# Side-chain swaps in a minibinder against Capnocytophaga guanylate kinase

The target is guanylate kinase from Capnocytophaga.

Target sequence: MATIGRKGDFGYLNDNLLELQKEKDWLFITEDTSLINKYHFKKYDYYYGLVIKNTKITSAYSIYYYALYKGLKFFVENVIKNDIFILCPLEEAMIFFNDFPKQGYDPIYEIKESEVTDVWEERTPIKGFKFEEEPIVYLKKNGVWLVEH

Starting minibinder sequence: DNYRPLVRRLISVLKEEPVRYPLRSKEYITEEVLDKFKEIMKQFGAEELFDDFAKQFREAAKKAKDLEDLRDRLQRKIKEFFREQQRRQ

A model of the two together, with the target as the first chain:
């Protein structure tokens, strides 16, 4: 089971949460053949897509994950082996640890899950859509997992 | 089609970089992304394409007016480059 959810740009086509990708227009994209057939997705070079402006979209957000380590906010790039967080420091953490990136490389930290006190999801509006910012969703808070796995 | 999973992986990585560091320069973001791309292309057996890809990627990045334009241009470059490689096969 994944410790964090899917990252990227997402929106709802009715009750279906689908990834979004911009070509000339914004598209819903999917590999689910039942949805492709039901909604008549077109084949693009690298995915099947449905132009959004001809559909009803009820939400659209960029979804990313963050963690609190040593009291500072980090971007969660990935979780490996189900218990090792690959954390990238944000501005405040880089200043505090004096760990400024060198040319061509961001600093990364491999941190055991037990050393991370908070893990949360942020959903931010996508430019071009007029949806309001949603509240933060915590997965782990104050050392306690609020969701299974 | 040979490049589909690689292209999707590269686009995903590209989207994350400005989110992490929205105040970083275009050059910084471009080089950070290219370092990650080199490893990813190696994993997909496409390392021999990297030098040419990186050259074209940097050229596209220089034309960007801001970070949003950078993201759009670089996503387009990724798709265009591998479409051309597919066509040559």
């Amino acid at each position: 089971m994944a410790t964090i959810g899917r990252k990227g740009d997402f929106g709802y086509l009715n009750d279906n949460l689908l990834e979004l990708q911009k070509e000339k227009d914004w598209l819903f994209i999917t590999e689910d053949t039942s949805l492709i057939n039901k909604y008549h997705f077109k084949k693009y070079d690298y995915y099947y897509g449905l132009v959004i402006k001809n559909t009803k979209i009820t939400s659209a957000y960029s979804i990313y994950y963050y963690a609190l380590y040593k009291g500072l906010k980090f971007f969660v790039e990935n979780v490996i082996k189900n218990d090792i967080f690959i954390l990238c420091p944000l501005e405040e953490a880089m200043i505090f640890f004096n760990d400024f990136p060198k040319q061509g490389y961001d600093p990364i930290y491999e941190i055991k899950e037990s050393e991370v006190t908070d893990v949360w999801e942020e959903r931010t509006p996508i430019k071009g859509f007029k949806f309001e910012e949603e509240p933060i969703v915590y997965l782990k808070k104050n050392g306690v997992w609020l969701v299974e796995h | 089609d040979n490049y589909r999973p690689l292209v999707r992986r590269l686009i995903s990585v590209l989207k994350e970089e400005p989110v992490r560091y929205p105040l970083r320069s275009k050059e910084y973001i471009t080089e950070e992304v290219l370092d990650k791309f080199k490893e990813i292309m190696k994993q997909f057996g496409a390392e021999e394409l990297f030098d040419d890809f990186a050259k074209q990627f940097r050229e596209a990045a220089k034309k960007a007016k801001d970070l949003e334009d950078l993201r759009d241009r670089l996503q387009r470059k990724i798709k265009e480059f591998f479409r051309e490689q597919q066509r040559r096969q």

All structures and changes in binding described here come from prediction, not measurement.

## Arg20Tyr

The starting design is the first reference. Its Arg20, in helix 1, rests against target Phe75 and Cys88 and forms salt bridges with Glu77 and Asp106. With tyrosine here, the candidate is predicted to bind more weakly. The binder shifts, Tyr20 meets target Tyr64, and binder Lys15 and Glu16 lose their original salt bridges. Arginine's reach and charge probably help hold the pose.

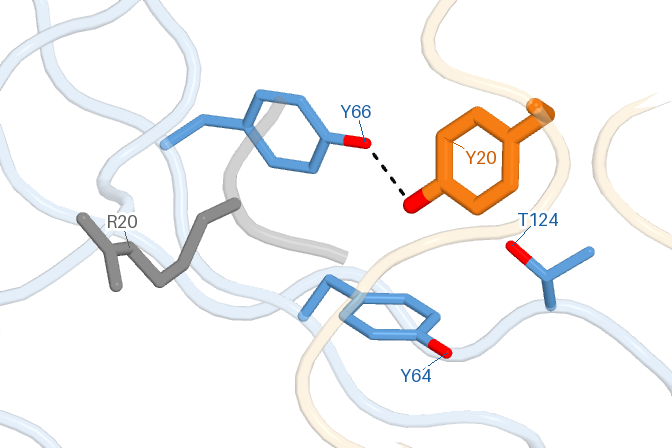
Arg20Tyr near target Tyr64, Tyr66 and Thr124, with the old binder laid onto the new pose, the old side chain gray, the new one orange and target residues blue. In every panel, a dashed line is a polar contact in that particular model; the discussion ignores those that don't recur across predictions.

## Arg83Gln

Binder Arg83, in helix 4, pairs with target Asp45, and its backbone hydrogen-bonds to target Tyr46. The swap to glutamine is disfavored by the calculation. The backbone bond survives, but the salt bridge becomes a hydrogen bond, likely a poorer match for the carboxylate.

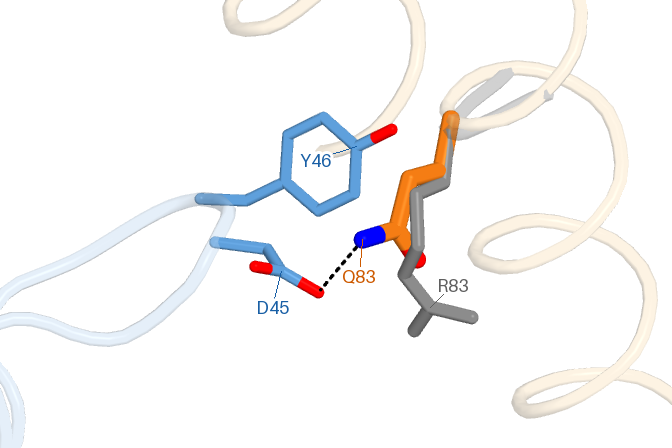
Arg83Gln with target Asp45 and Tyr46.

## Lys36Arg

Arginine replaces binder Lys36, a helix 2 partner of target Glu77. Predicted binding is essentially unchanged, and the reference keeps lysine. Arg36 reaches both target Glu77 and Asp106, while binder Glu32 loses some contact with target Tyr105 and Asp106, so gains and losses may cancel.

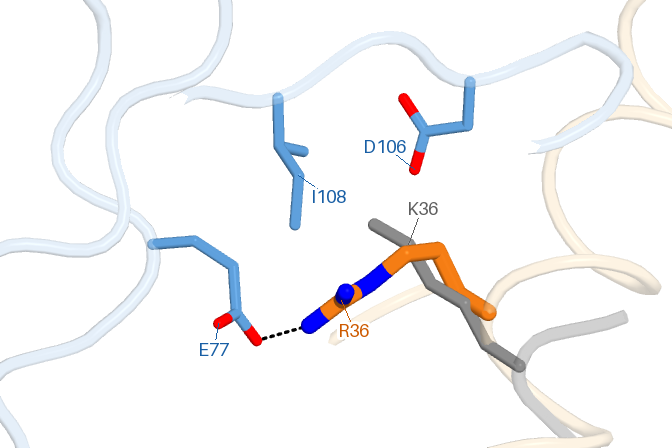
Lys36Arg with target Glu77, Asp106 and Ile108.

## Glu32Ile

Binder Glu32, in helix 2, lies against target Gly104 and Tyr105 and hydrogen-bonds to the backbone of Tyr105 and Asp106, close to the latter's negative charge. With isoleucine, the modelled interface improves, and this candidate becomes the reference. Ile32 contacts target Pro101 and Lys102, and binder Tyr21 also settles against Pro101. Relief of repulsion and the new nonpolar contact plausibly outweigh the lost hydrogen bonds.

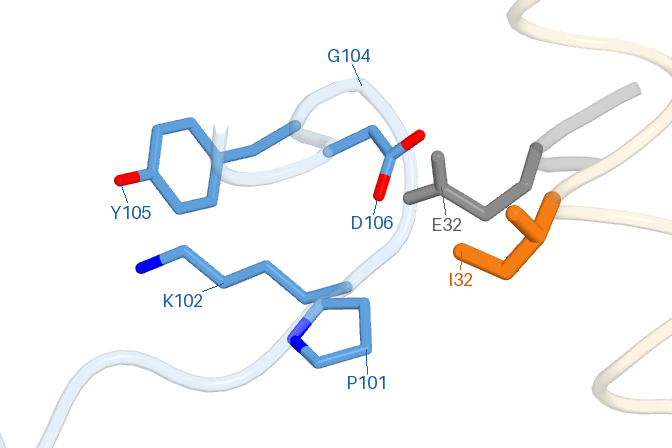
Glu32Ile with target Pro101, Lys102, Gly104, Tyr105 and Asp106.

## Val7Phe

This swap enlarges binder Val7, which leans on target Tyr46 from helix 1. It is computed to be unfavorable. Phe7 touches both target Tyr46 and Tyr47, but binder Lys79 no longer lies against Tyr46, suggesting that the ring crowds an already useful arrangement.

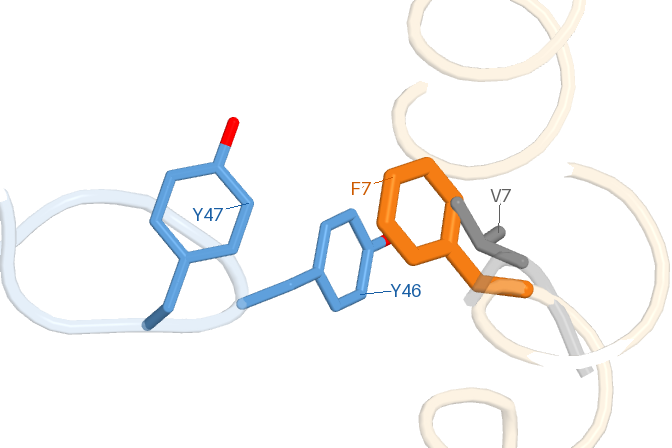
Val7Phe with target Tyr46 and Tyr47.

## Lys79Gly

From helix 4, binder Lys79 forms a salt bridge with target Glu23, lies along Tyr46, and hydrogen-bonds to Tyr46, Tyr47 and the Lys22 backbone. The glycine candidate is expected to be a much weaker binder. Only a glancing contact with target Tyr46 remains. Loss of this network is the likely cause, and glycine may also destabilize the helix.

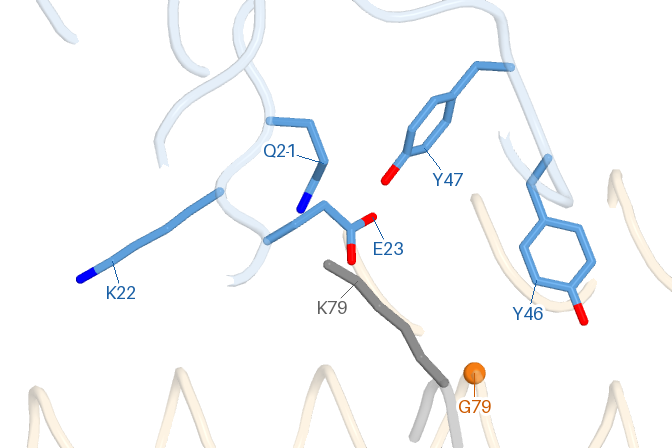
Lys79Gly with target Gln21, Lys22, Glu23, Tyr46 and Tyr47.

## Asp72Asn

Binder Asp72, in helix 4, makes a salt bridge with target Lys22. On swapping it for asparagine, the modelled interface deteriorates sharply. Asn72 finds no lasting partner on the target. Because the side chains are similar in size, the result points to the negative charge.

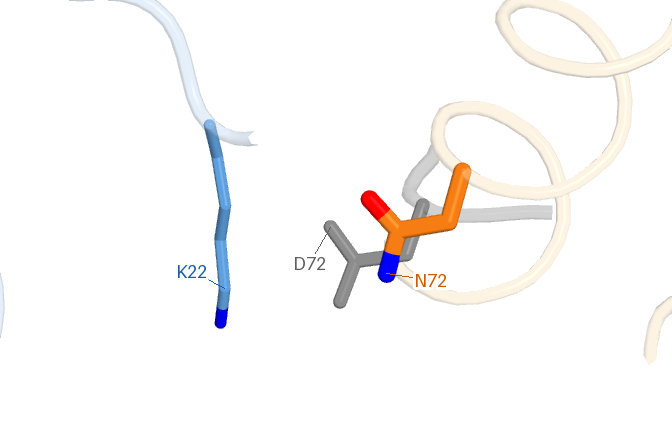
Asp72Asn with target Lys22.

## Asp72Tyr

The same binder aspartate, paired with target Lys22 in the reference, now becomes tyrosine. The calculation strongly disfavors this candidate. Tyr72 only grazes target Glu23 and Lys24, and binder Lys79 loses part of its network. Contacts gained elsewhere apparently cannot make up for the missing salt bridge.

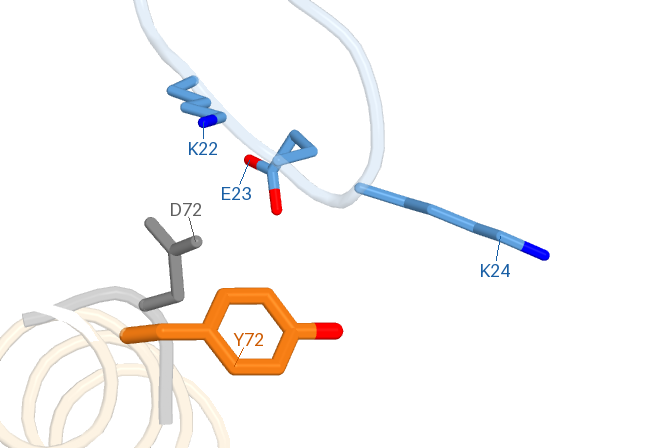
Asp72Tyr with target Lys22, Glu23 and Lys24.

## Arg8Val

Valine replaces binder Arg8, which bridges from helix 1 to target Glu19 and Glu31. Weaker binding is predicted. Val8 makes no persistent contact, and binder Tyr21 loses its hold on target Met94 and Pro101. A short, uncharged side chain seems unable to serve this acidic patch.

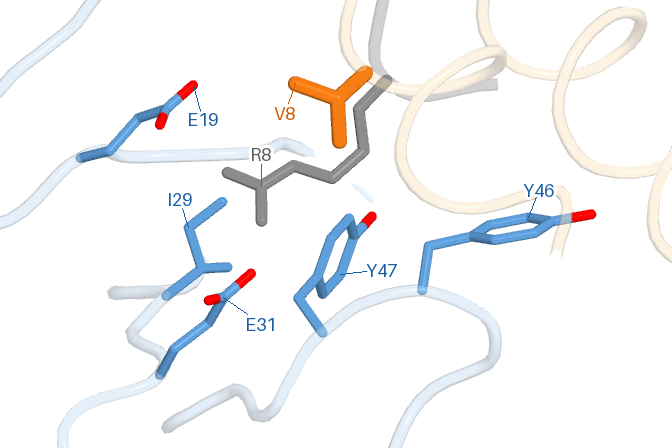
Arg8Val with target Glu19, Ile29, Glu31, Tyr46 and Tyr47.

## Glu17Gln

Binder Glu17, in helix 1, sits near target Asp106, which is also negatively charged. The glutamine candidate is predicted to bind more tightly and becomes the reference, retaining Ile32. Gln17 has no stable contact with the target, so the gain most likely comes from removing repulsion.

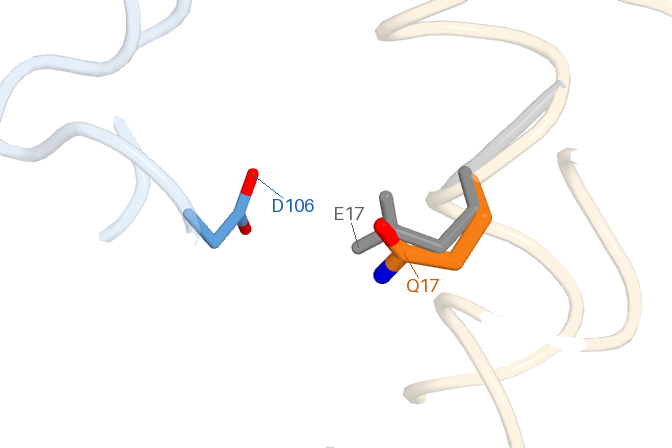
Glu17Gln with target Asp106.

## Glu16Asp

This swap shortens binder Glu16, a helix 1 residue that pairs with target Lys7 and rests against Tyr64 and Phe75. The modelled interface deteriorates. Asp16 still touches target Lys7, but the salt bridge and aromatic contacts disappear, and nearby charge pairs rearrange. The position appears to need glutamate's length.

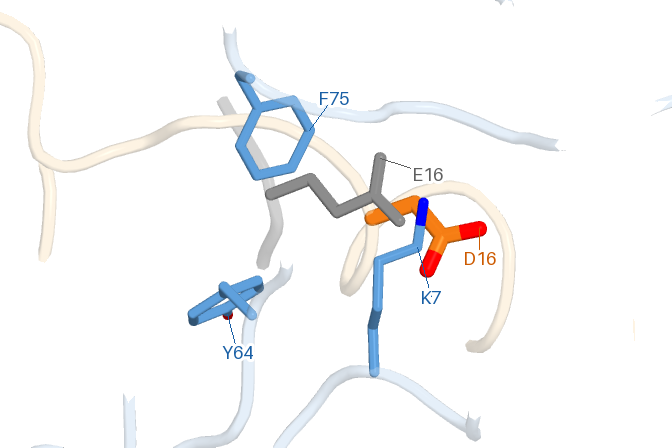
Glu16Asp with target Lys7, Tyr64 and Phe75.

## Ile32Tyr

In the current reference, binder Ile32 lightly contacts target Pro101 and Lys102. Tyrosine in its place is computed to be unfavorable. Tyr32 lies against target Tyr105, and target Asp106 trades its bonds to binder Arg20 and Tyr21 for bonds to binder Arg24 and Tyr28. Being uncharged is evidently not enough here, as the bulkier ring may disturb neighboring contacts.

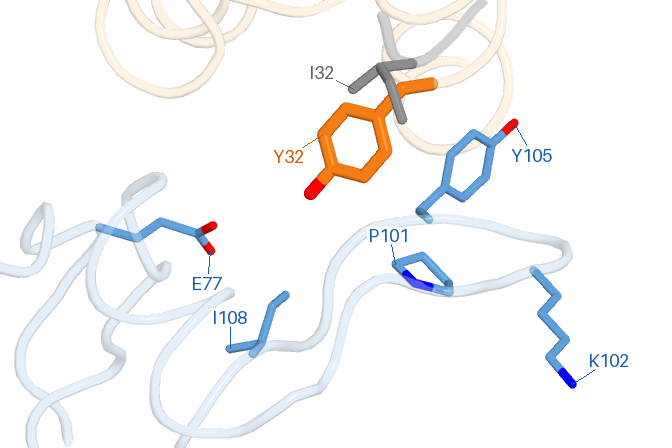
Ile32Tyr with target Glu77, Pro101, Lys102, Tyr105 and Ile108.

## Gln75Glu

Binder Gln75, in helix 4, hydrogen-bonds to target Gln21. The swap to glutamate is computed to be neutral and is not carried forward. Glu75 keeps the bond, which suggests that either an amide or a carboxylate can serve.

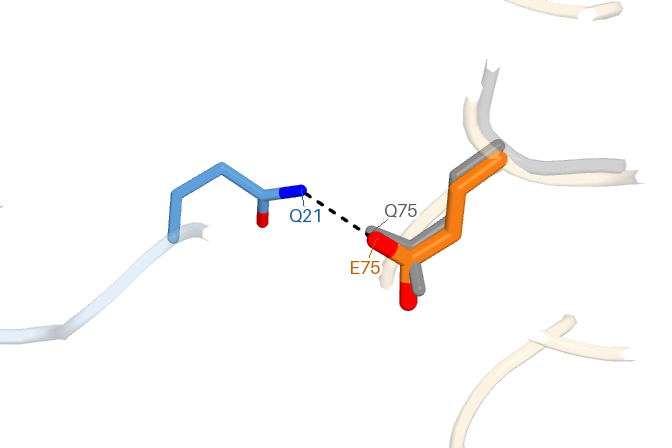
Gln75Glu with target Gln21.

## Val19Ser

Serine replaces binder Val19, which sits against target Tyr64 from helix 1. This candidate is predicted to bind far more weakly. Ser19 still meets that ring, while binder Tyr21 loses contact with target Met94. A small polar group may cover the aromatic surface poorly, though the contacts alone do not explain so large an effect.

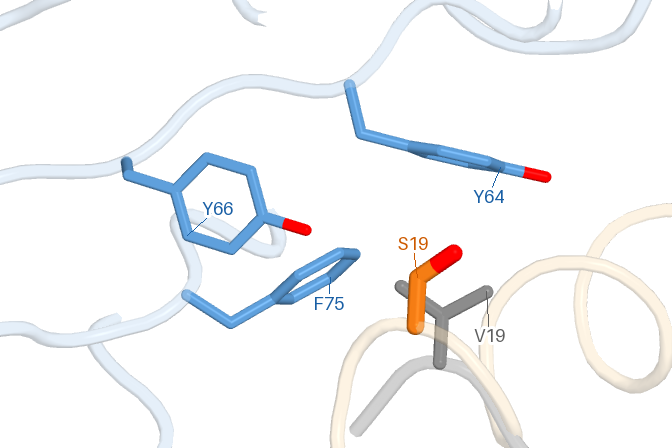
Val19Ser with target Tyr64, Tyr66 and Phe75.

## Arg8Lys

Binder Arg8, the partner of target Glu19 and Glu31, here becomes lysine. The candidate is expected to bind about as well as the reference, which keeps arginine. Lys8 retains only the bridge to target Glu31. Together with the valine result, this suggests that a long, positive side chain matters more than its exact identity.

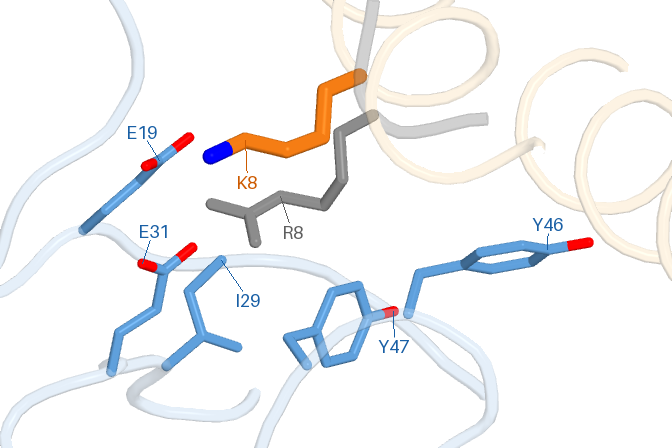
Arg8Lys with target Glu19, Ile29, Glu31, Tyr46 and Tyr47.

## Tyr21Asp

Binder Tyr21, in the loop after helix 1, nestles against target Met94 and Pro101 and hydrogen-bonds to Asp106. Aspartate here is strongly disfavored by the calculation. The binder moves, Asp21 merely brushes target Leu90, and helix 1 loses salt bridges. The swap probably both removes a nonpolar anchor and brings negative charge toward an acidic region.

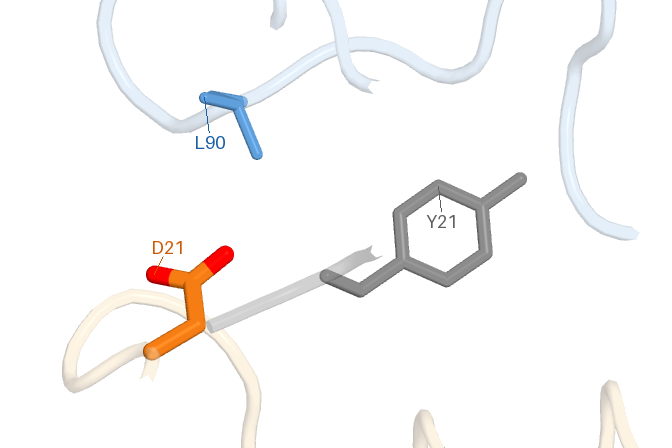
Tyr21Asp with target Leu90, the old binder laid onto the new pose.

## Phe82Ser

Binder Phe82, in helix 4, makes only slight contact with target Tyr46. With serine, the modelled interface deteriorates greatly. Ser82 actually touches and hydrogen-bonds to that tyrosine, so its own contacts do not explain the result. Binder Lys15 and Lys79 lose hydrogen bonds to the target backbone, hinting that phenylalanine supports the binder's shape.

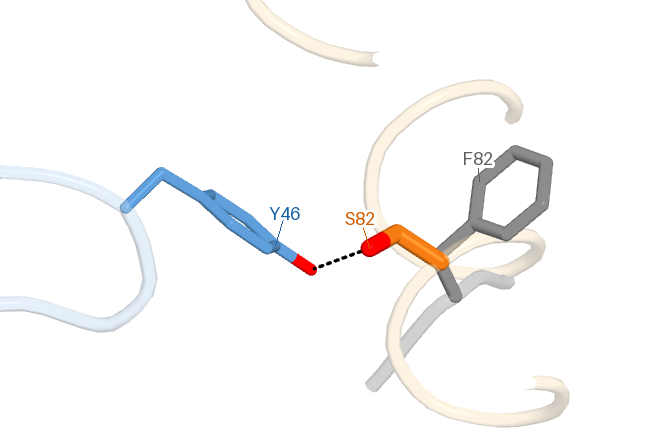
Phe82Ser with target Tyr46.

## Glu68Ala

Alanine replaces binder Glu68, which forms a salt bridge from helix 4 to target Lys127. The calculation shows no clear preference, and the reference stands. Ala68 scarcely reaches the lysine, so this bridge seems to add little, perhaps because water competes for both charges.

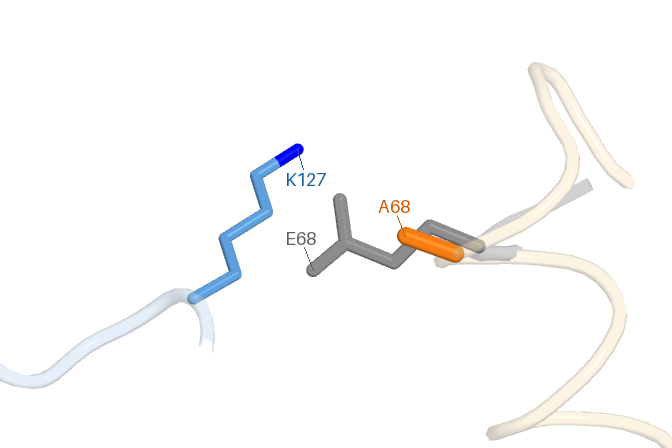
Glu68Ala with target Lys127.

## Resulting design

The best design carries Glu32Ile and Glu17Gln. It is predicted to bind much more tightly than the starting design, and its interface is modelled with confidence.

Final sequence: DNYRPLVRRLISVLKEQPVRYPLRSKEYITEIVLDKFKEIMKQFGAEELFDDFAKQFREAAKKAKDLEDLRDRLQRKIKEFFREQQRRQ

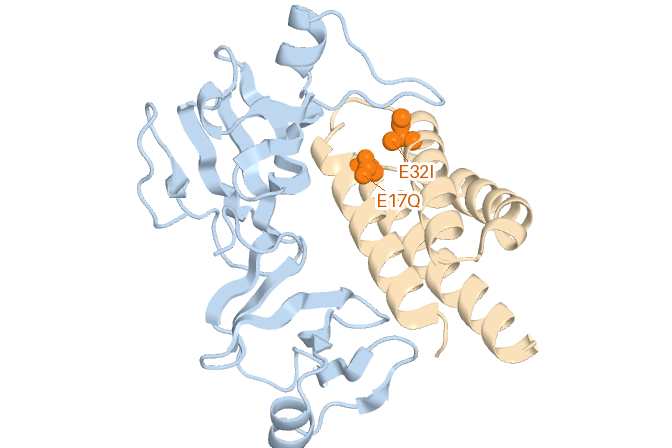
The whole final complex, with the target pale blue, the binder pale orange and the Glu32Ile and Glu17Gln side chains as orange spheres.

## What this target wants from a binder

On binder helix 1, the predictions favor long charged side chains: arginine or lysine at position 8 for target Glu31, glutamate at 16 for target Lys7, and arginine at 20 for target Phe75 and Asp106. On helix 4, they favor aspartate at 72 for target Lys22, lysine at 79 for target Glu23, Tyr46 and Tyr47, and arginine at 83 for target Asp45. Binder positions 36, 68 and 75 tolerate the swaps tried.

The favored nonpolar contacts come from binder Val7 and Val19 against target tyrosines, and from binder Tyr21 against target Met94 and Pro101. Binder Phe82 is strongly preferred over serine despite little direct contact.

Near target Asp106, the predictions favor uncharged glutamine and isoleucine over glutamate at binder positions 17 and 32, respectively. In the binder, they argue against bulky rings at 7 and 32, small polar residues at 19, 21 and 82, and shortening or neutralizing the key charged side chains.